# Reading a minibinder's interface with a DinB-like protein

The target is a DinB-like domain-containing protein from Acidobacteriota: MNELAQALIGDSYAAKPAHIVEGLSDDLVHKKIPNTPHTIYEELWHIAFWQQVTLDWVQGIETPFPDKPSDGFPSELETASETWDQLCKRFLQTAEQAAASARDTRRLDEPIRCPSRPGSPVRIMSVRDQLISLASHNAYHLGRIVVLRQLNQAWPPASGGYSW

The starting binder has 89 residues: SRRRRRRKRRKNIKIAFVAFVNKIKQNGQEGAPDDELDRAFDDFMDKHGGDAFDDPELRERLKKILRRMKRDGEINGDSAREEMDEFLS

Co-folded model of the target and the binder:
Amino acid sequence: MNELAQALIGDSYAAKPAHIVEGLSDDLVHKKIPNTPHTIYEELWHIAFWQQVTLDWVQGIETPFPDKPSDGFPSELETASETWDQLCKRFLQTAEQAAASARDTRRLDEPIRCPSRPGSPVRIMSVRDQLISLASHNAYHLGRIVVLRQLNQAWPPASGGYSW
Amino acid sequence: SRRRRRRKRRKNIKIAFVAFVNKIKQNGQEGAPDDELDRAFDDFMDKHGGDAFDDPELRERLKKILRRMKRDGEINGDSAREEMDEFLS
Repeated sequence: MNELAQALIGDSYAAKPAHIVEGLSDDLVHKKIPNTPHTIYEELWHIAFWQQVTLDWVQGIETPFPDKPSDGFPSELETASETWDQLCKRFLQTAEQAAASARDTRRLDEPIRCPSRPGSPVRIMSVRDQLISLASHNAYHLGRIVVLRQLNQAWPPASGGYSW
Repeated sequence: SRRRRRRKRRKNIKIAFVAFVNKIKQNGQEGAPDDELDRAFDDFMDKHGGDAFDDPELRERLKKILRRMKRDGEINGDSAREEMDEFLS
């Protein structure tokens, strides 16, 4: 079993990503909760943003590092351009692509070019290092989504699972 | 840089067009008359589209795409993305 692929799409130590996003209404995913910085929609969009950036770099596409942290979260127009269902599909499809990269063991130690902020040198990292970073970043933000669901009495999904 | 700004402009055009198509579908306006959709497009882009939509040739080209999408029954977000990917290629 490939543990890195499991961390990206599976149920390694927490509910798998598909389960975490399951069964949510449009109203709930856009609901603002006091003292939290982002909605469920915004958290998943942020995950999908960095997931695509990571996939680009793994594929040799030098997608620029975002100019500012807010670029990694959706504008109002970006939110209006992509429904929750479309965002979930994009997230899960790119998560599967990331897991496929993790399973391509021939490339895991391959050096790749990872752009930095303007004025900083391009980082040379391995495919493995980037995928580990992605899995850690995803877990952090998926954990926030579970908490947001819990605060709205919407966890676990109707399909079941642990309440934590 | 000029190349970075150009990519950002193209991305904005795509996102604004898709957002508009999503809005008219959500409002049940897929079958509205062409002149009504053109006006709705202009009002939307005046409010949300940004500087790229100050270009009347861009607006006219996108309105032609929108009218074709209406005739073909393709007023939806997925079709709008495909159209914009081709238009901006």

At the outset, binder helices 1, 2 and 4 meet a helical patch of the target formed by Leu77, Glu78, Ala80, Ser81 and Gln86. The beginning of helix 1 also reaches the target loop around Pro64. Every structure and outcome here is computed, and none is measured.

Each step makes one mutation in the reference, the best binder so far, and is judged against it.

## Helix 1 and the helical patch

Step 1. Binder Ala19, in helix 1, rests against target Leu77, Ala80 and Ser81. How does A19S affect the bound state?

Prediction: It is strongly destabilised, and the model cannot place the binder reliably. Serine adds only a hydroxyl, but burying one without a hydrogen-bond partner is costly, which may be the trouble here.

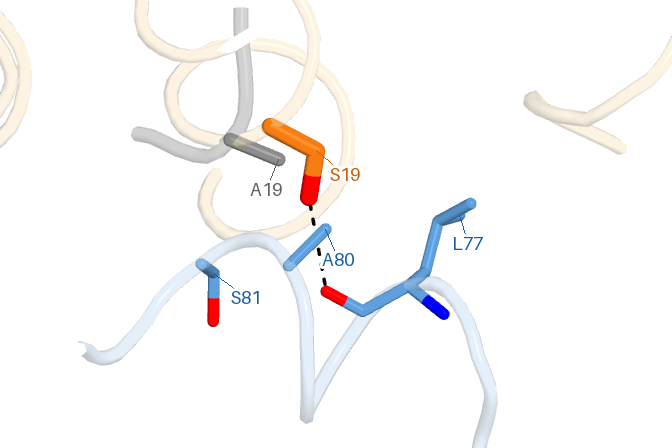
A19S beside target Leu77, Ala80 and Ser81, with the old side chain in gray, the new one in orange and target residues in blue. In every panel, a dashed line is a polar contact in that particular model; only those that persist from model to model count as bonds in the text.

Step 2. One turn away, binder Ile15 touches target Leu77 and Glu78. Is I15Y a gain-of-binding variant?

Prediction: No, it loses a great deal of binding, and no trustworthy arrangement emerges. The large ring probably cannot fit a space that suits a compact, branched side chain.

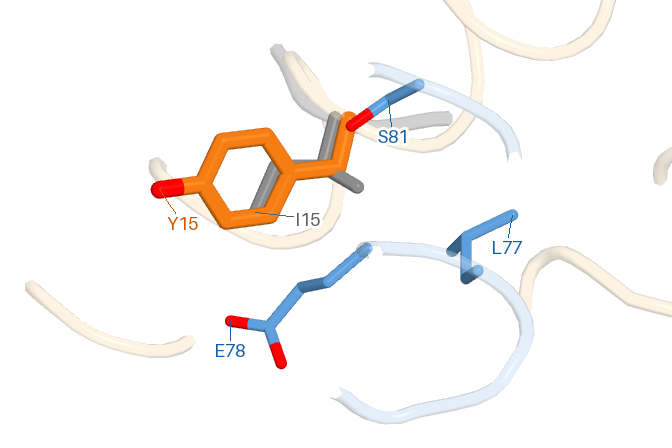
I15Y with target Leu77, Glu78 and Ser81.

## The flanks of the patch

Step 3. Binder Gly77, in helix 4, has no lasting contact with the target. Does binding drop with G77I?

Prediction: No, it climbs. Ile77 lies against target Ser81, Glu82 and Thr83, and binder Arg81 settles against target Gln86. The added packing seems to outweigh what is lost: binder Arg4's hydrogen bond to the target Phe65 backbone, its salt bridge to target Asp67, and binder Lys11's salt bridge to target Glu78. G77I joins the reference.

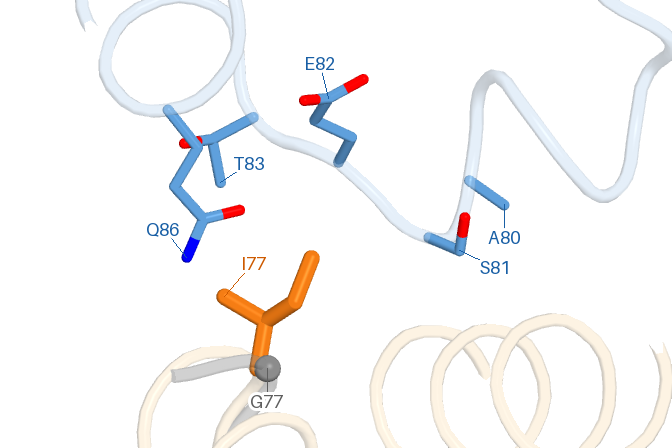
G77I, with the old binder laid onto the new pose, near target Ala80, Ser81, Glu82, Thr83 and Gln86.

Step 4. Binder Asp51 sits in a loop and does not consistently touch the target. Does D51E make the binder stick better?

Prediction: No, binding stays roughly where it was. Glutamate keeps the charge and adds length, yet still finds no steady partner. The reference keeps Asp51.

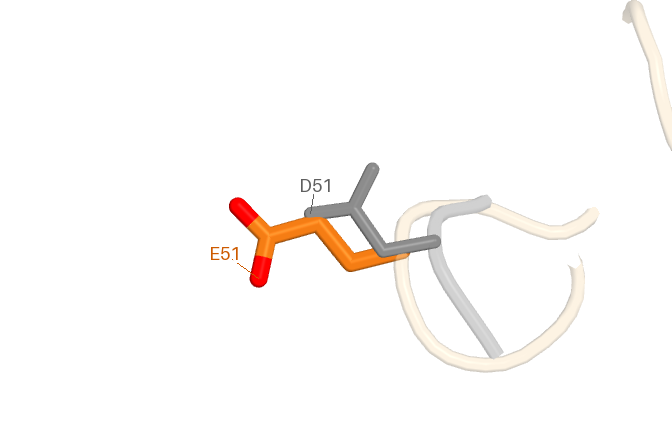
D51E, with no target residue close enough to draw.

## Along helix 1

Step 5. Binder Ile15 now touches target Ser81 as well as Leu77 and Glu78. What does I15V do to the bound state?

Prediction: It is essentially unaltered. Valine holds Leu77 and Glu78 but lets go of Ser81, while binder Lys11 regains its salt bridge to target Glu78. Like isoleucine, valine branches at the beta carbon, which may preserve the important packing. Ile15 stays.

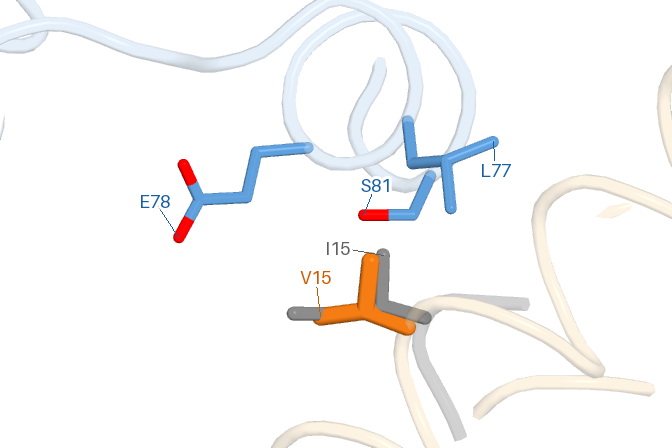
I15V with target Leu77, Glu78 and Ser81.

Step 6. Near the start of helix 1, binder Arg4 leans on target Pro64. Should R4Y count as a gain of binding?

Prediction: Yes, a large one. Tyr4 covers target Thr63 as well as Pro64. Binder Arg3 now meets target Ile61, and binder Arg7 forms a salt bridge with target Asp56. Aromatic rings stack well on proline, and this one probably steadies the whole end of the helix. R4Y is carried forward.

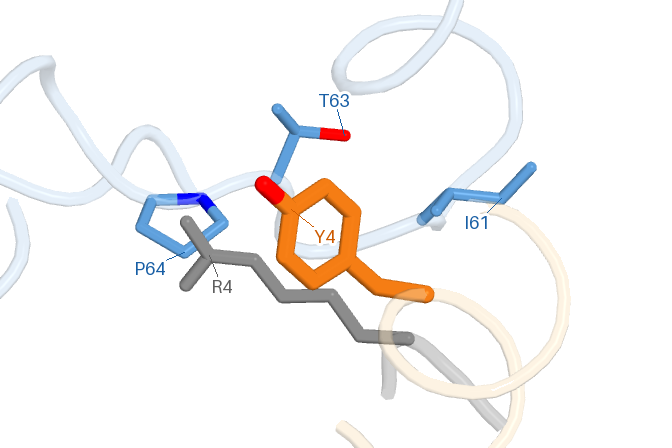
R4Y, with the old binder laid onto the new pose, near target Ile61, Thr63 and Pro64.

Step 7. With Tyr4 in place, binder Ile15 still touches target Leu77, Glu78 and Ser81. Judge I15V in this setting: does binding drop?

Prediction: No, it holds steady. Valine reaches the same residues, binder Lys11 pairs with target Glu78, and binder Arg81 hydrogen-bonds to target Gln86. Isoleucine's extra carbon appears dispensable, but without a gain the reference is unchanged.

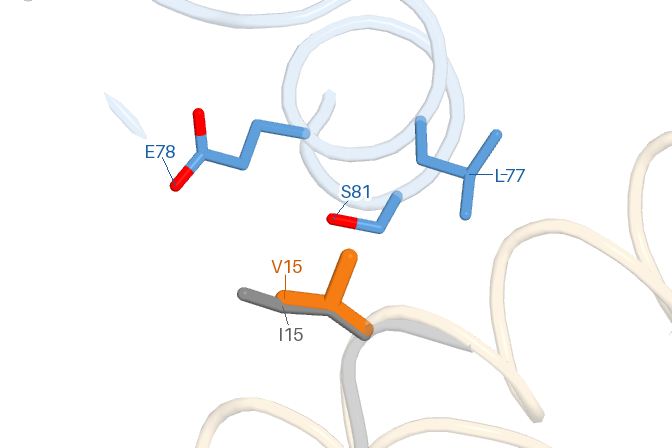
I15V against target Leu77, Glu78 and Ser81.

Step 8. Binder Tyr4 lies across target Thr63 and Pro64. Does Y4A help the binder stick?

Prediction: No, it makes binding much worse. Ala4 has no stable hold on the target, and binder Arg3 loses target Ile61. A methyl group is presumably too short to reach the loop, suggesting that step 6 owes its gain to tyrosine itself more than to removing arginine.

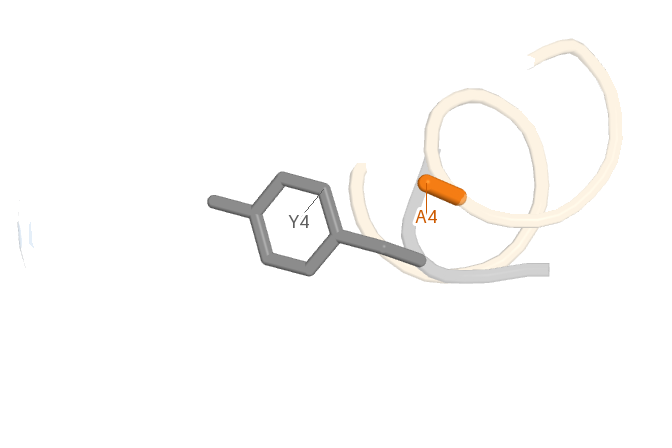
Y4A, with the old binder laid onto the new pose and no target residue close enough to draw.

## Around target Leu77 and Ser81

Step 9. Binder His48, in helix 2, touches target Leu77. How would you characterise the impact of H48E on the bound state?

Prediction: There is little change. Glu48 also touches Leu77, perhaps through its methylene groups, leaving the charge in solvent. The ring seems unnecessary, though the reference retains it.

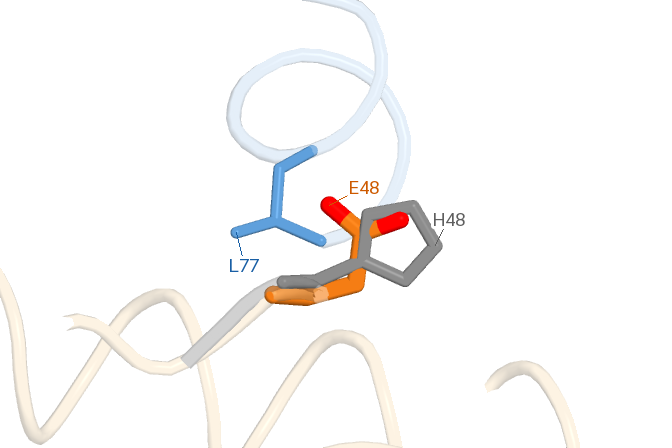
H48E beside target Leu77.

Step 10. Binder Ile15 sits against target Leu77, Glu78 and Ser81. Is I15L a gain-of-binding variant?

Prediction: No, it loses binding heavily. Leucine keeps Leu77 and Glu78 and misses Ser81, but so does valine in step 5, without penalty, so the contacts do not explain the result. Shape is a likelier cause: isoleucine and valine branch next to the backbone, whereas leucine and tyrosine carry their bulk farther out.

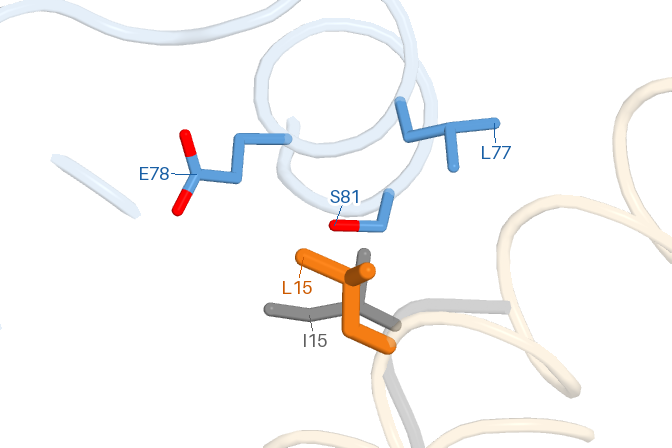
I15L with target Leu77, Glu78 and Ser81.

Step 11. Binder Val18, in helix 1, rests on target Ser81. Does binding fall with V18Y?

Prediction: Yes, it falls sharply. Tyr18 still touches target Ser81, and binder Ala19 gains that contact. However, binder Ile77 loses it, and binder Arg81 loses both its hydrogen bond to the target Ser81 backbone and its packing against target Gln86. The ring probably crowds helix 4 away from a spot suited to a small nonpolar group.

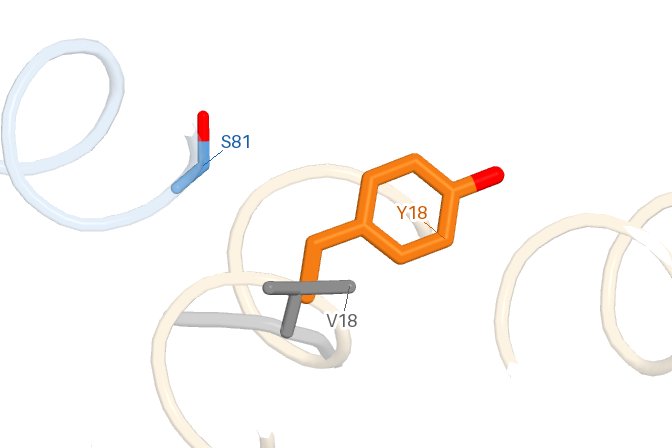
V18Y beside target Ser81.

## The Pro64 loop and the rim of the patch

Step 12. Binder Tyr4 spans target Thr63 and Pro64. Would Y4F make the binder stick better?

Prediction: No, it makes binding worse. Phe4 keeps Pro64 but loses Thr63, and binder Arg3 leaves target Ile61, although binder Arg81 gains a hydrogen bond to target Gln86. The hydroxyl may help seat the ring, even though it shows no hydrogen bond of its own.

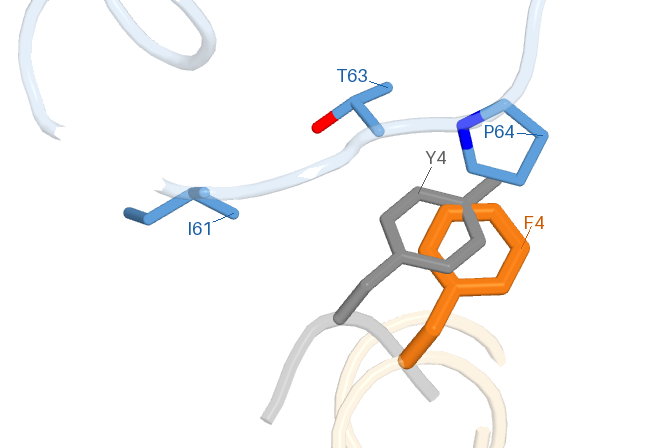
Y4F with target Ile61, Thr63 and Pro64.

Step 13. Binder Asn22, in helix 1, hydrogen-bonds to the backbone of target Ala80. What is the effect of N22L on the bound state?

Prediction: It is destabilised. The binder adopts a different pose, with Leu22 against target His30 and Thr79. Leucine is similar in size but its side chain cannot hydrogen-bond, so the amide likely helps hold the helix in register.

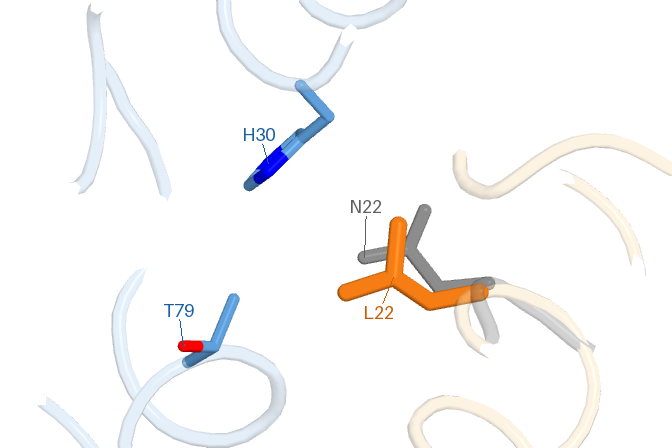
N22L, with the old binder laid onto the new pose, near target His30 and Thr79.

Step 14. Binder Arg81, in helix 4, hydrogen-bonds to the target Ser81 backbone and lies against target Gln86. Should R81T be considered a gain-of-binding variant?

Prediction: Yes, it gains binding. Thr81 gives up the backbone bond and hydrogen-bonds to Gln86. A short side chain loses less freedom on binding than a long, flexible arginine, which may explain the benefit. R81T enters the reference.

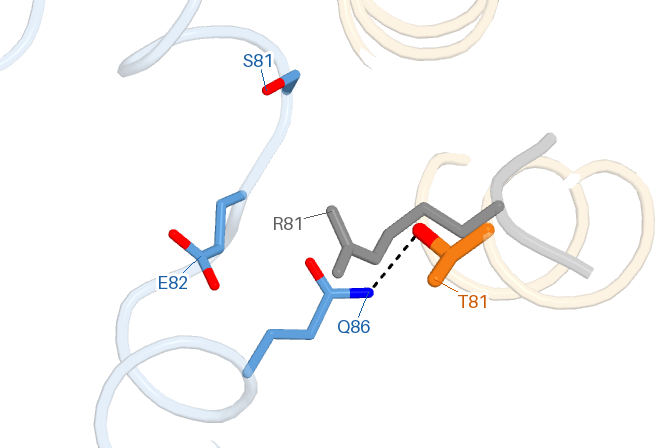
R81T with target Ser81, Glu82 and Gln86.

Step 15. Binder Arg3, in helix 1, touches target Ile61. Does binding drop with R3T?

Prediction: No, it holds about level. Thr3 touches Ile61 too, suggesting that this contact needs neither length nor positive charge. Arg3 remains.

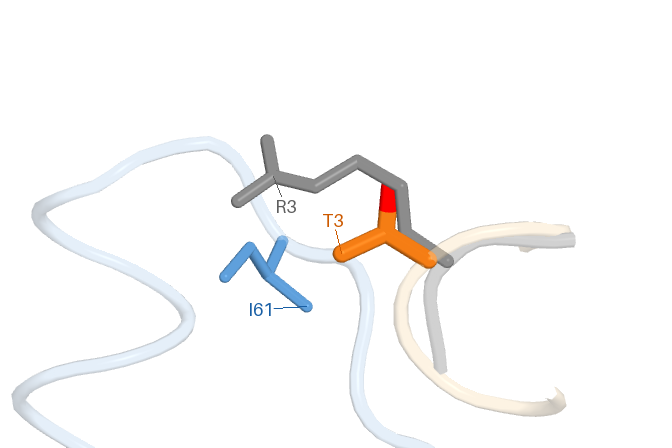
R3T beside target Ile61.

## The middle of the patch

Step 16. Binder Phe44, in helix 2, sits against target Leu77. Does F44L improve the binder's grip?

Prediction: No, binding stays much the same. Leu44 keeps the contact, and binder Ala19 picks up target Ser81. Nonpolar surface seems to matter here more than aromaticity. The reference keeps Phe44.

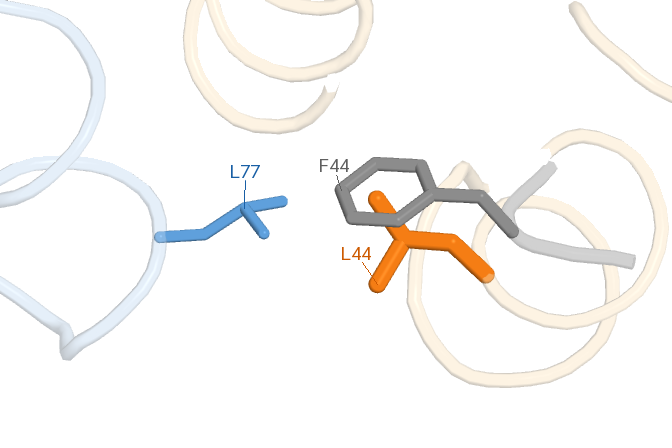
F44L beside target Leu77.

Step 17. Binder Val18 covers target Ser81. How does V18S affect the bound state?

Prediction: It is greatly destabilised. Ser18 still touches target Ser81, which also gains contact with binder Ala19 and a backbone hydrogen bond from binder Asn22. But the pose shifts, breaking binder Arg3 from target Ile61, binder Tyr4 from target Thr63, and binder Arg7 from target Asp56. Valine probably acts as a nonpolar spacer that positions helix 1, with serine too small and polar and tyrosine too large.

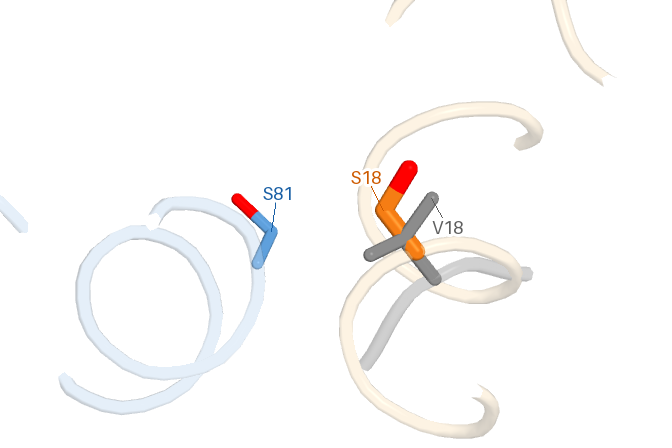
V18S beside target Ser81.

## What this target asks of a binder

The best design carries G77I, R4Y and R81T. Its interface is modelled with confidence, and it is predicted to bind far better than the starting binder.

Its sequence is: SRRYRRRKRRKNIKIAFVAFVNKIKQNGQEGAPDDELDRAFDDFMDKHGGDAFDDPELRERLKKILRRMKRDGEINIDSATEEMDEFLS

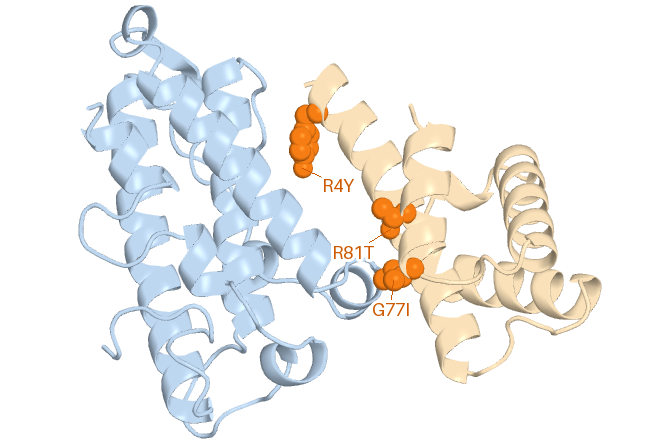
The whole final complex, with the target in pale blue, the binder in pale orange and side chains that differ from the start as orange spheres.

At the target's Thr63 and Pro64, the predictions favor tyrosine at binder position 4 over phenylalanine, arginine or alanine. Binder Arg7 accompanies it, pairing with target Asp56 and hydrogen-bonding to target Thr63.

Across target Leu77 to Ser81, they favor a close fit from binder helix 1: isoleucine or valine at 15, valine at 18, alanine at 19, and asparagine at 22 to bond with the target Ala80 backbone. On binder helix 4, they favor isoleucine at 77 against target Thr83, and threonine at 81, which joins binder Asp78 in hydrogen-bonding to target Gln86. Binder positions 3, 44, 48 and 51 tolerate the substitutions tried.

The changes to avoid, according to the predictions, are tyrosine at binder 15 or 18, leucine at 15 or 22, serine at 18 or 19, and stripping the ring or hydroxyl from Tyr4.